Designing a minibinder against a Leptospira NTF2 family protein

The target is a nuclear transport factor 2 family protein from Leptospira, possibly a single domain of it.

Target sequence: MNQNQNLQGNNTQSLEETFKTFIGEIDSRQVESLENRFHDQFLDHVSVSGISEMIVSNKEKYIQSLREGKIGGIPRNIQIKSLDIIENFGIVTANLESNLMQFQTQYSFLWTDGRWKVIHALVAAKKN

Starting binder: MSKEEEELIEEIAEILVEDGKKYLKIDASKISPEEKRKAAEEVFEEGEKAGLKDPLNSQDAYFLILIYLAEALKKRKAAQ

Folding the sequences together gives this model.
């Protein structure tokens, strides 16, 4: 239980654990757990190699896509490249990989109500 | 063709209809039902070659299907 005390504050340990849990919950479609992971003003911007238009989603659309089985469902390996804390923002830069695609990502989290909530994702996706 | 494979092909065709204009700049209303079906079949075959077992059950699969749809319809447009 001593590790859990470091997971309760605005610090890089809690940010890293939150990020890893968040990606795992998306990849396994744990929608009920994810409802409280997203800030209400969440947006993501996804650029897919070979596709001319950017894909933009808000919280409601993202969660609906998970419920419908249109996203999630394949585990991805996580390679965190950096973790930075700027006041109440936590910034995670990471590469995510599945057997089919690679994702270069930046996720922004806001420390609010005693937890990290994801407020933005910037994603560059390409096939392997 | 199995019933499961038929359903997956129909779901790929629905992605073209729902998202083609928004993400691919393709107006599916101007594509015949036969052409939409053939494009979706081509995408299903590309997915199988790439080892995609359940093409509509992951984020990777959705993005990959968009890539394959763009390629399939670009090829058909060039053949006009």
């Amino acid at each position: 239980m001593n590790q859990n005390q470091n997971l309760q504050g605005n610090n890089t340990q809690s940010l890293e654990e939150t990020f890893k849990t968040f990606i795992g919950e998306i990849d396994s479609r744990q929608v009920e757990s994810l409802e409280n992971r997203f800030h209400d003003q969440f947006l993501d911007h996804v650029s897919v190699s070979g596709i001319s238009e950017m894909i933009v989603s808000n919280k409601e659309k993202y969660i609906q896509s998970l419920r419908e089985g249109k996203i999630g469902g394949i585990p991805r390996n996580i390679q965190i490249k950096s973790l930075d804390i700027i006041e109440n923002f936590g910034i995670v830069t990471a590469n995510l990989e599945s057997n089919l695609m690679q994702f270069q990502t930046q996720y922004s989290f806001l420390w609010t109500d005693g937890r990290w909530k994801v407020i933005h994702a910037l994603v560059a996706a390409k096939k392997n | 063709m199995s019933k499961e494979e038929e359903e997956l092909i129909e779901e790929i065709a629905e992605i073209l209809v729902e998202d083609g204009k928004k993400y691919l700049k393709i107006d599916a209303s101007k594509i015949s039902p036969e052409e939409k079906r053939k494009a979706a079949e081509e995408v299903f075959e590309e997915g199988e070659k790439a080892g995609l077992k359940d093409p509509l059950n992951s984020q990777d699969a959705y993005f990959l299907i968009l890539i394959y749809l763009a390629e399939a319809l670009k090829k058909r447009k060039a053949a006009q």

All structures and binding outcomes here are computed predictions, and none comes from an experiment.

1. Q: What do K22->Y in the binder's first helix and A50->V in its second helix do?
A: Predicted binding is essentially unchanged. Neither the starting binder nor this variant can be placed reliably on the target, so there are no contacts to interpret. The starting binder remains the parent sequence.

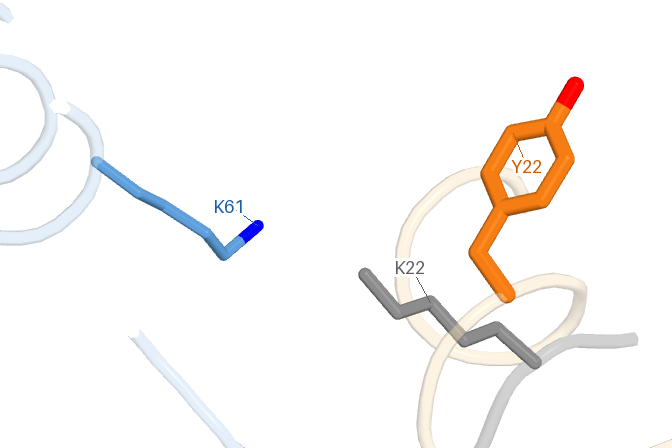
K22->Y near target K61, with the old side chain gray, the new one orange and target residues blue. Only one of the repeated predictions is pictured each time, with dashes for its possible hydrogen bonds; a bond that most other predictions lack is treated as absent in the text.

2. Q: How does the binder respond to N57->Y in a loop and Y62->F in helix 3?
A: Predicted binding is stronger, and a definite pose emerges. Y57 forms a backbone hydrogen bond with target R29, while F62 rests against target K70 and I71. Losing the hydroxyl at 62 may suit the greasy isoleucine and lysine stem, but either change could be responsible. This design becomes the parent sequence.

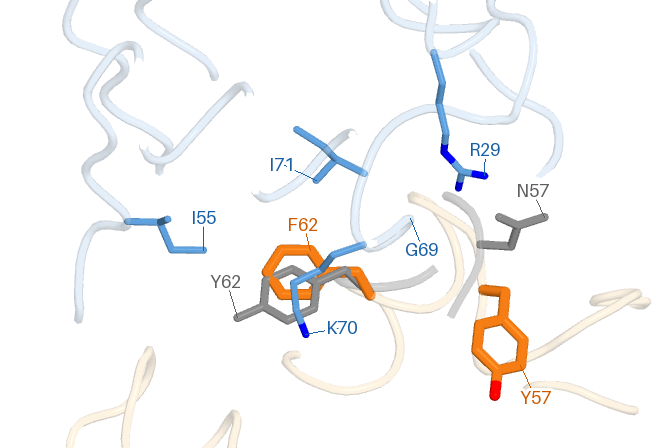
N57->Y and Y62->F with target R29, I55, G69, K70 and I71.

3. Q: What follows from D60->M in helix 3?
A: The design is predicted to bind far worse, with no dependable pose. In the parent sequence, D60 lies against target I74, L100 and M101 and hydrogen-bonds to target S98. Methionine might seem to suit those hydrophobic neighbors, but it probably cannot replace the short polar link to the serine. The change is dropped.

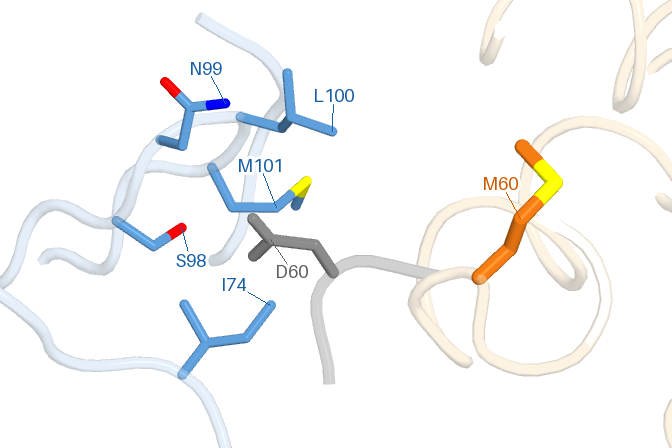
D60->M laid onto the parent's pose, with target I74, S98, N99, L100 and M101.

4. Q: What about Y57->E in the loop, together with L66->F in helix 3?
A: Predicted binding is greatly reduced, and the placement becomes uncertain. Y57 had a backbone hydrogen bond with target R29, and L66 only grazed target I51 and I55. Losing the tyrosine ring or crowding position 66 could each be the cause. Neither change is kept.

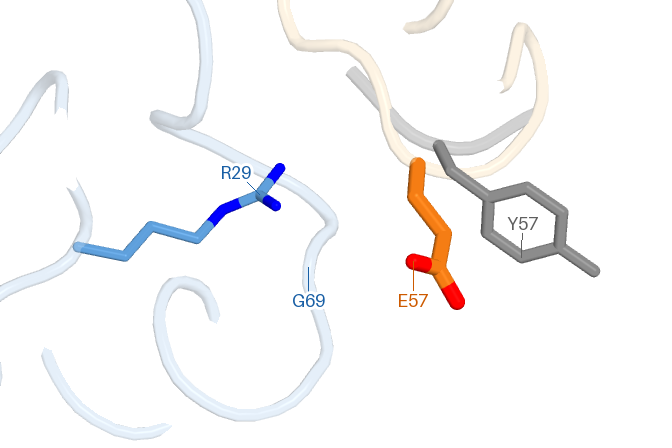
Y57->E with target R29 and G69.

5. Q: How do D60->R and I67->V, both in helix 3, affect the design?
A: It is far inferior by the score and has no settled pose. Arginine puts a long, positive side chain where aspartate bonded to target S98. Valine shortens a side chain that leaned on target V48. Either could hurt, though the result agrees with design 3 in suggesting a need for D60. The parent sequence stands.

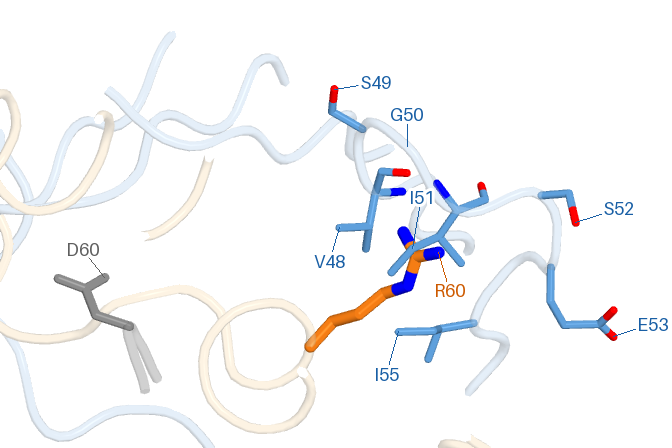
D60->R laid onto the parent's pose, in a view showing target V48, G50, I51, E53 and I55.

6. Q: What is the effect of E71->K in helix 3?
A: Predicted binding is improved. E71 only brushed target K127, and K71 has no lasting contact with the target. However, binder E46 in helix 2 now meets K127 and forms a salt bridge, so removing a competing acid may free that lysine for a better partner. The gain comes despite binder K25 losing target E53, and binder D60 and L64 losing target M101. K71 joins the parent sequence.

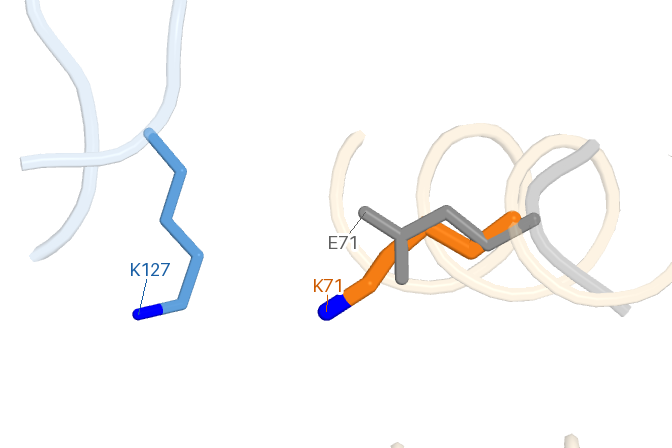
E71->K with target K127.

7. Q: What happens with F63->Q in helix 3?
A: This change is predicted to diminish binding sharply, leaving no reliable pose. F63 sits on a hydrophobic patch formed by target strand residues V46, V48, M101, F103 and A125. A flexible, polar glutamine is unlikely to cover that surface as a broad ring does. F63 stays.

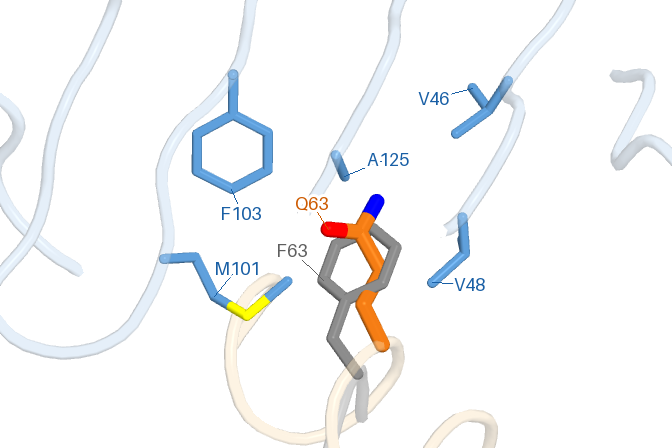
F63->Q with target V46, V48, M101, F103 and A125.

8. Q: Where do D19->E in helix 1 and Y68->P in helix 3 lead?
A: Predicted binding is much weaker, and the binder loses its defined position. D19 formed a salt bridge with target K70, while Y68 had only glancing contact with target K127. Glutamate keeps the charge, whereas proline tends to break helices, so P68 is the likelier cause, although it is not tested alone. Both changes are discarded.

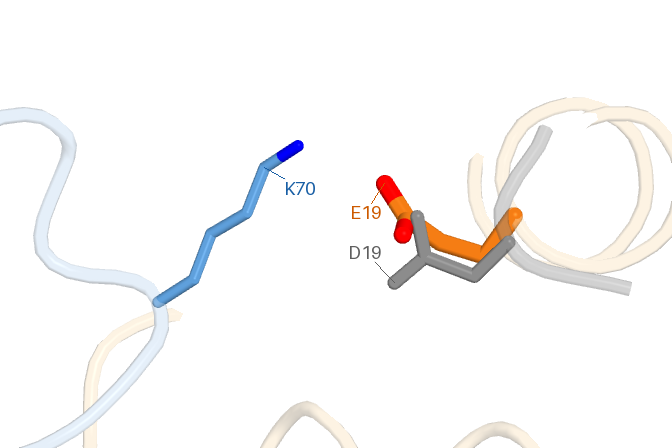
D19->E with target K70.

9. Q: What comes of D19->W in helix 1 and S58->R in the loop before helix 3?
A: The design is predicted to bind worse. W19 gives up the salt bridge to target K70 and finds no regular partner. S58 sat against target I74, whereas R58 just skims target R29 and G69. Elsewhere, binder Y23 and Y57 gain contact with target K70, and binder K25 with target E53. Binder E46 loses its bridge to target K127, and binder A50 leaves target L100. The lost charge pairs may outweigh the gains. The parent sequence is retained.

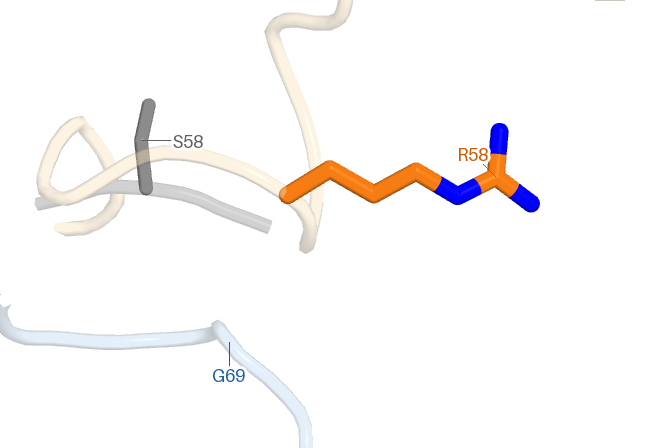
S58->R near target G69, with the old binder laid onto the new pose.

10. Q: How does the design fare with S58->D in the loop and F62->I in helix 3?
A: Predicted binding is heavily reduced, and no clear pose remains. Aspartate brings a charge to the spot where S58 met the hydrophobic target I74. Isoleucine removes the flat ring that lay on target I55 and K70. Both are plausible liabilities, and neither is carried forward.

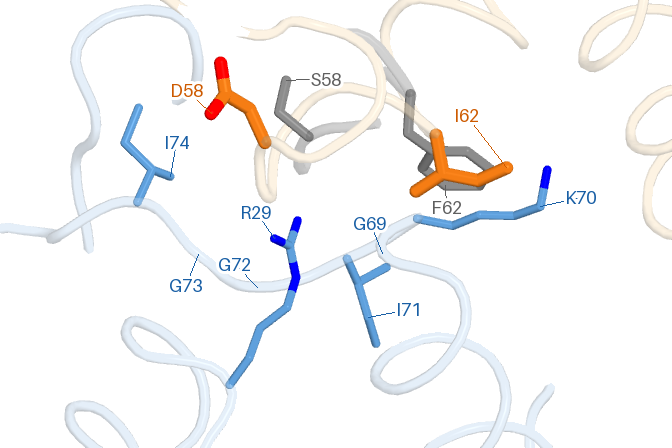
S58->D and F62->I with target R29, K70, I71, G72 and I74.

11. Q: What do F63->I and I67->K in helix 3 do together?
A: They are predicted to diminish binding severely, and the pose is no longer trustworthy. Isoleucine is hydrophobic but may be too small for the target patch under F63. Lysine introduces a charge where I67 touched target V48 and M101. Their separate effects are unknown, and the parent sequence keeps F63 and I67.

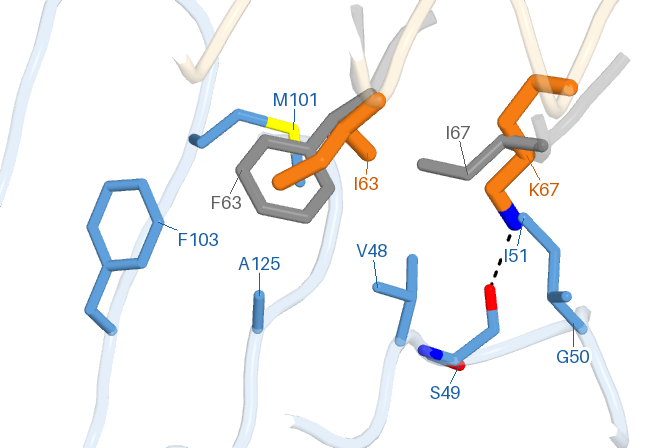
F63->I and I67->K with target V48, I51, M101, F103 and A125.

12. Q: What results from S58->G in the loop and D60->Q in helix 3?
A: The design is far inferior by the score, with no secure placement. Glycine removes the side chain beside target I74 and may loosen the loop. Glutamine can form hydrogen bonds, but it is longer than aspartate and uncharged, so it may fit poorly against target S98 and L100. Either could explain the loss, and both are set aside.

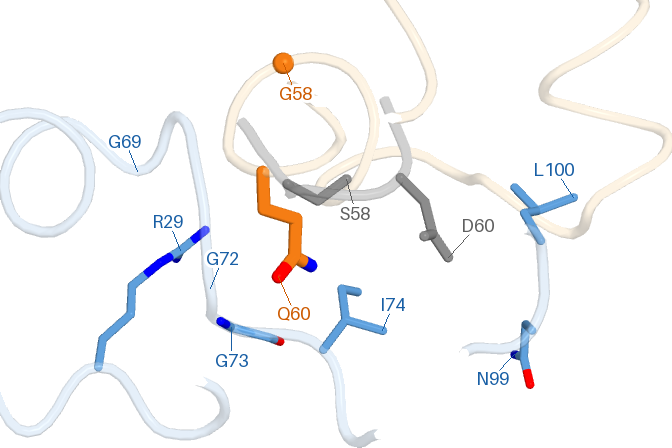
D60->Q and S58->G laid onto the parent's pose, with target G72, I74, N99 and L100.

13. Q: How does L24->E in helix 1 play out?
A: Predicted binding is far weaker, and the pose becomes unreliable. L24 made a hydrophobic contact with I51 in a target loop. Glutamate is a poor partner for isoleucine and may also be repelled by target E53 in the same loop. L24 is kept.

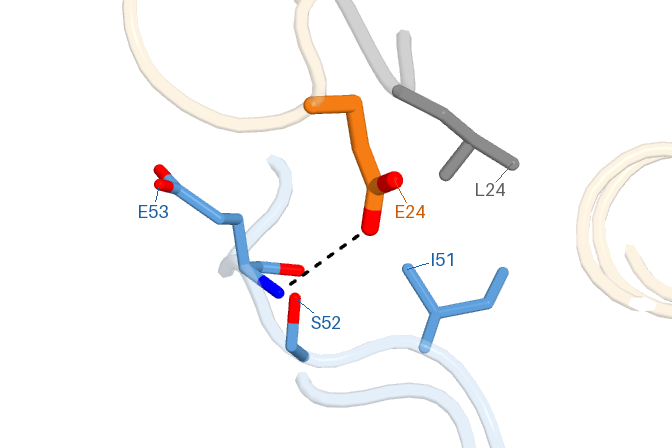
L24->E with target I51, S52 and E53.

14. Q: What is the outcome of Q59->L and I65->K in helix 3?
A: The pair is predicted to boost binding greatly. Q59 lay against target I71, G72 and F103 and hydrogen-bonded to the G72 backbone. L59 keeps those neighbors, adds target R76 and bonds to G72 backbone to backbone. Leucine probably suits this largely nonpolar site, and the hydrogen bond needs no polar side chain.

Position 65 has no stable target contact before or after, so any benefit from lysine is likely indirect, and the credit cannot be divided. Binder Y23, K25 and Y57 also gain contacts with target K70, E53 and G69, respectively. Both changes enter the parent sequence.

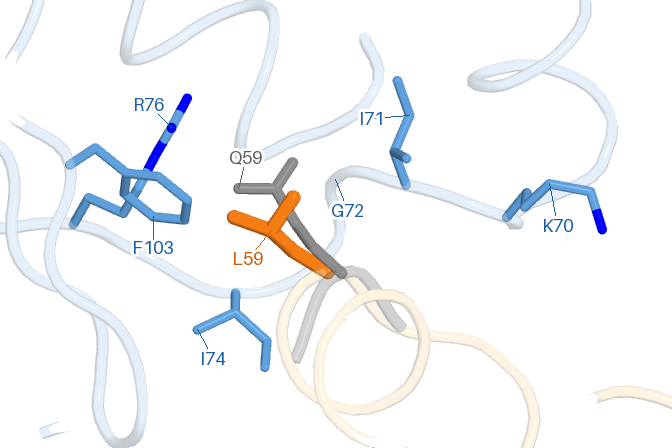
Q59->L with target K70, I71, G72, I74, R76 and F103.

15. Q: What about A50->F in helix 2 with L52->A in the following loop?
A: Predicted binding is weaker. A50 touched target L100 and had a backbone hydrogen bond with target N99, and F50 keeps only the L100 contact. L52 lightly touched target I74 and L100, which A52 no longer reaches consistently. Contact with I74 also passes from binder S58 to L59. The bulky ring may displace the backbone, or the shorter side chain may leave the loop less supported. Neither change is adopted.

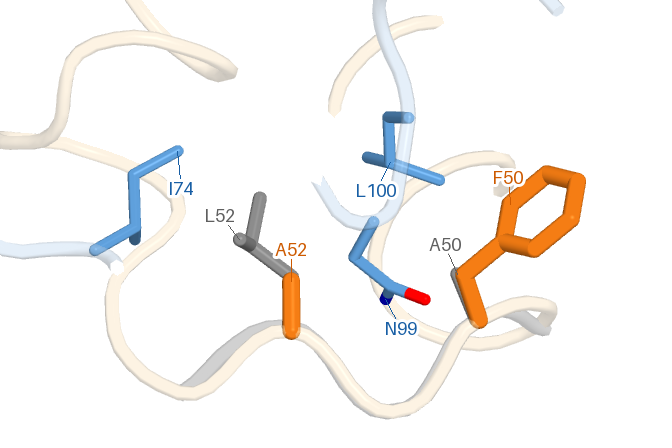
A50->F and L52->A with target I74, N99 and L100.

16. Q: What does D60->V in helix 3 do?
A: The design is predicted to bind much worse, without a convincing pose. In this parent sequence, D60 rests on target I74 and L100 and hydrogen-bonds to both target S98 and the L100 backbone. Valine is similar in size, but its side chain cannot form hydrogen bonds. Taken with the other replacements at 60, this suggests that the site needs both short reach and a carboxylate. D60 stays.

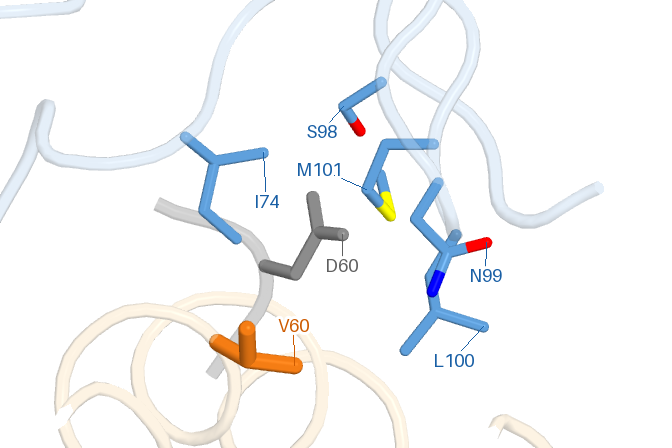
D60->V laid onto the parent's pose, with target I74, S98, N99, L100 and M101.

The best overall is design 14, which carries N57->Y, Q59->L, Y62->F, I65->K and E71->K. It is predicted to bind far better than the starting binder, and its modelled interface is well defined.

Final binder: MSKEEEELIEEIAEILVEDGKKYLKIDASKISPEEKRKAAEEVFEEGEKAGLKDPLYSLDAFFLKLIYLAKALKKRKAAQ

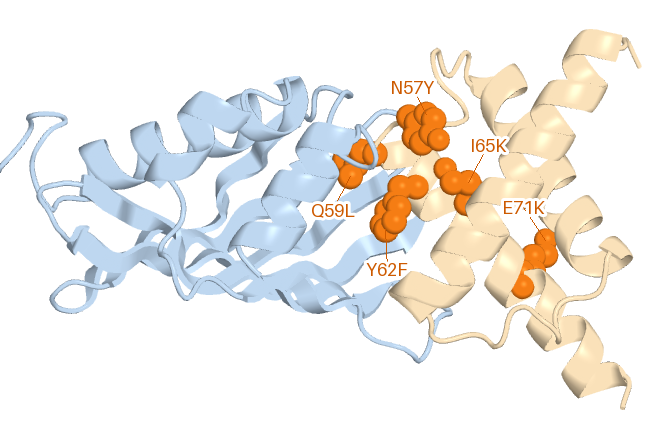
The final complex, with the target pale blue, the binder pale orange and side chains that differ from the start as orange spheres.

For this target, the predictions favor an interface carried by the binder's third helix. Position 63 calls for a large aromatic side chain on the target's V46, V48, M101, F103 and A125 patch, and position 60 for an aspartate bonded to target S98 and the L100 backbone. Helix 1 contributes a hydrophobic L24 against target I51. Single changes support each of these choices.

With evidence only from paired changes, the predictions also favor leucine at 59 by target I71 and F103, phenylalanine at 62 by target I55, K70 and I71, and isoleucine at 67 by target V48 and M101. The same caution applies to tyrosine at 57, serine at 58 and alanine at 50. Around this center, binder D19 and E46 pair with target K70 and K127, and lysine is preferred to glutamate at binder position 71.

The predictions argue against replacing D60, shrinking the rings at 62 or 63, putting polar or charged side chains at 24, 63 or 67, and placing proline within helix 3.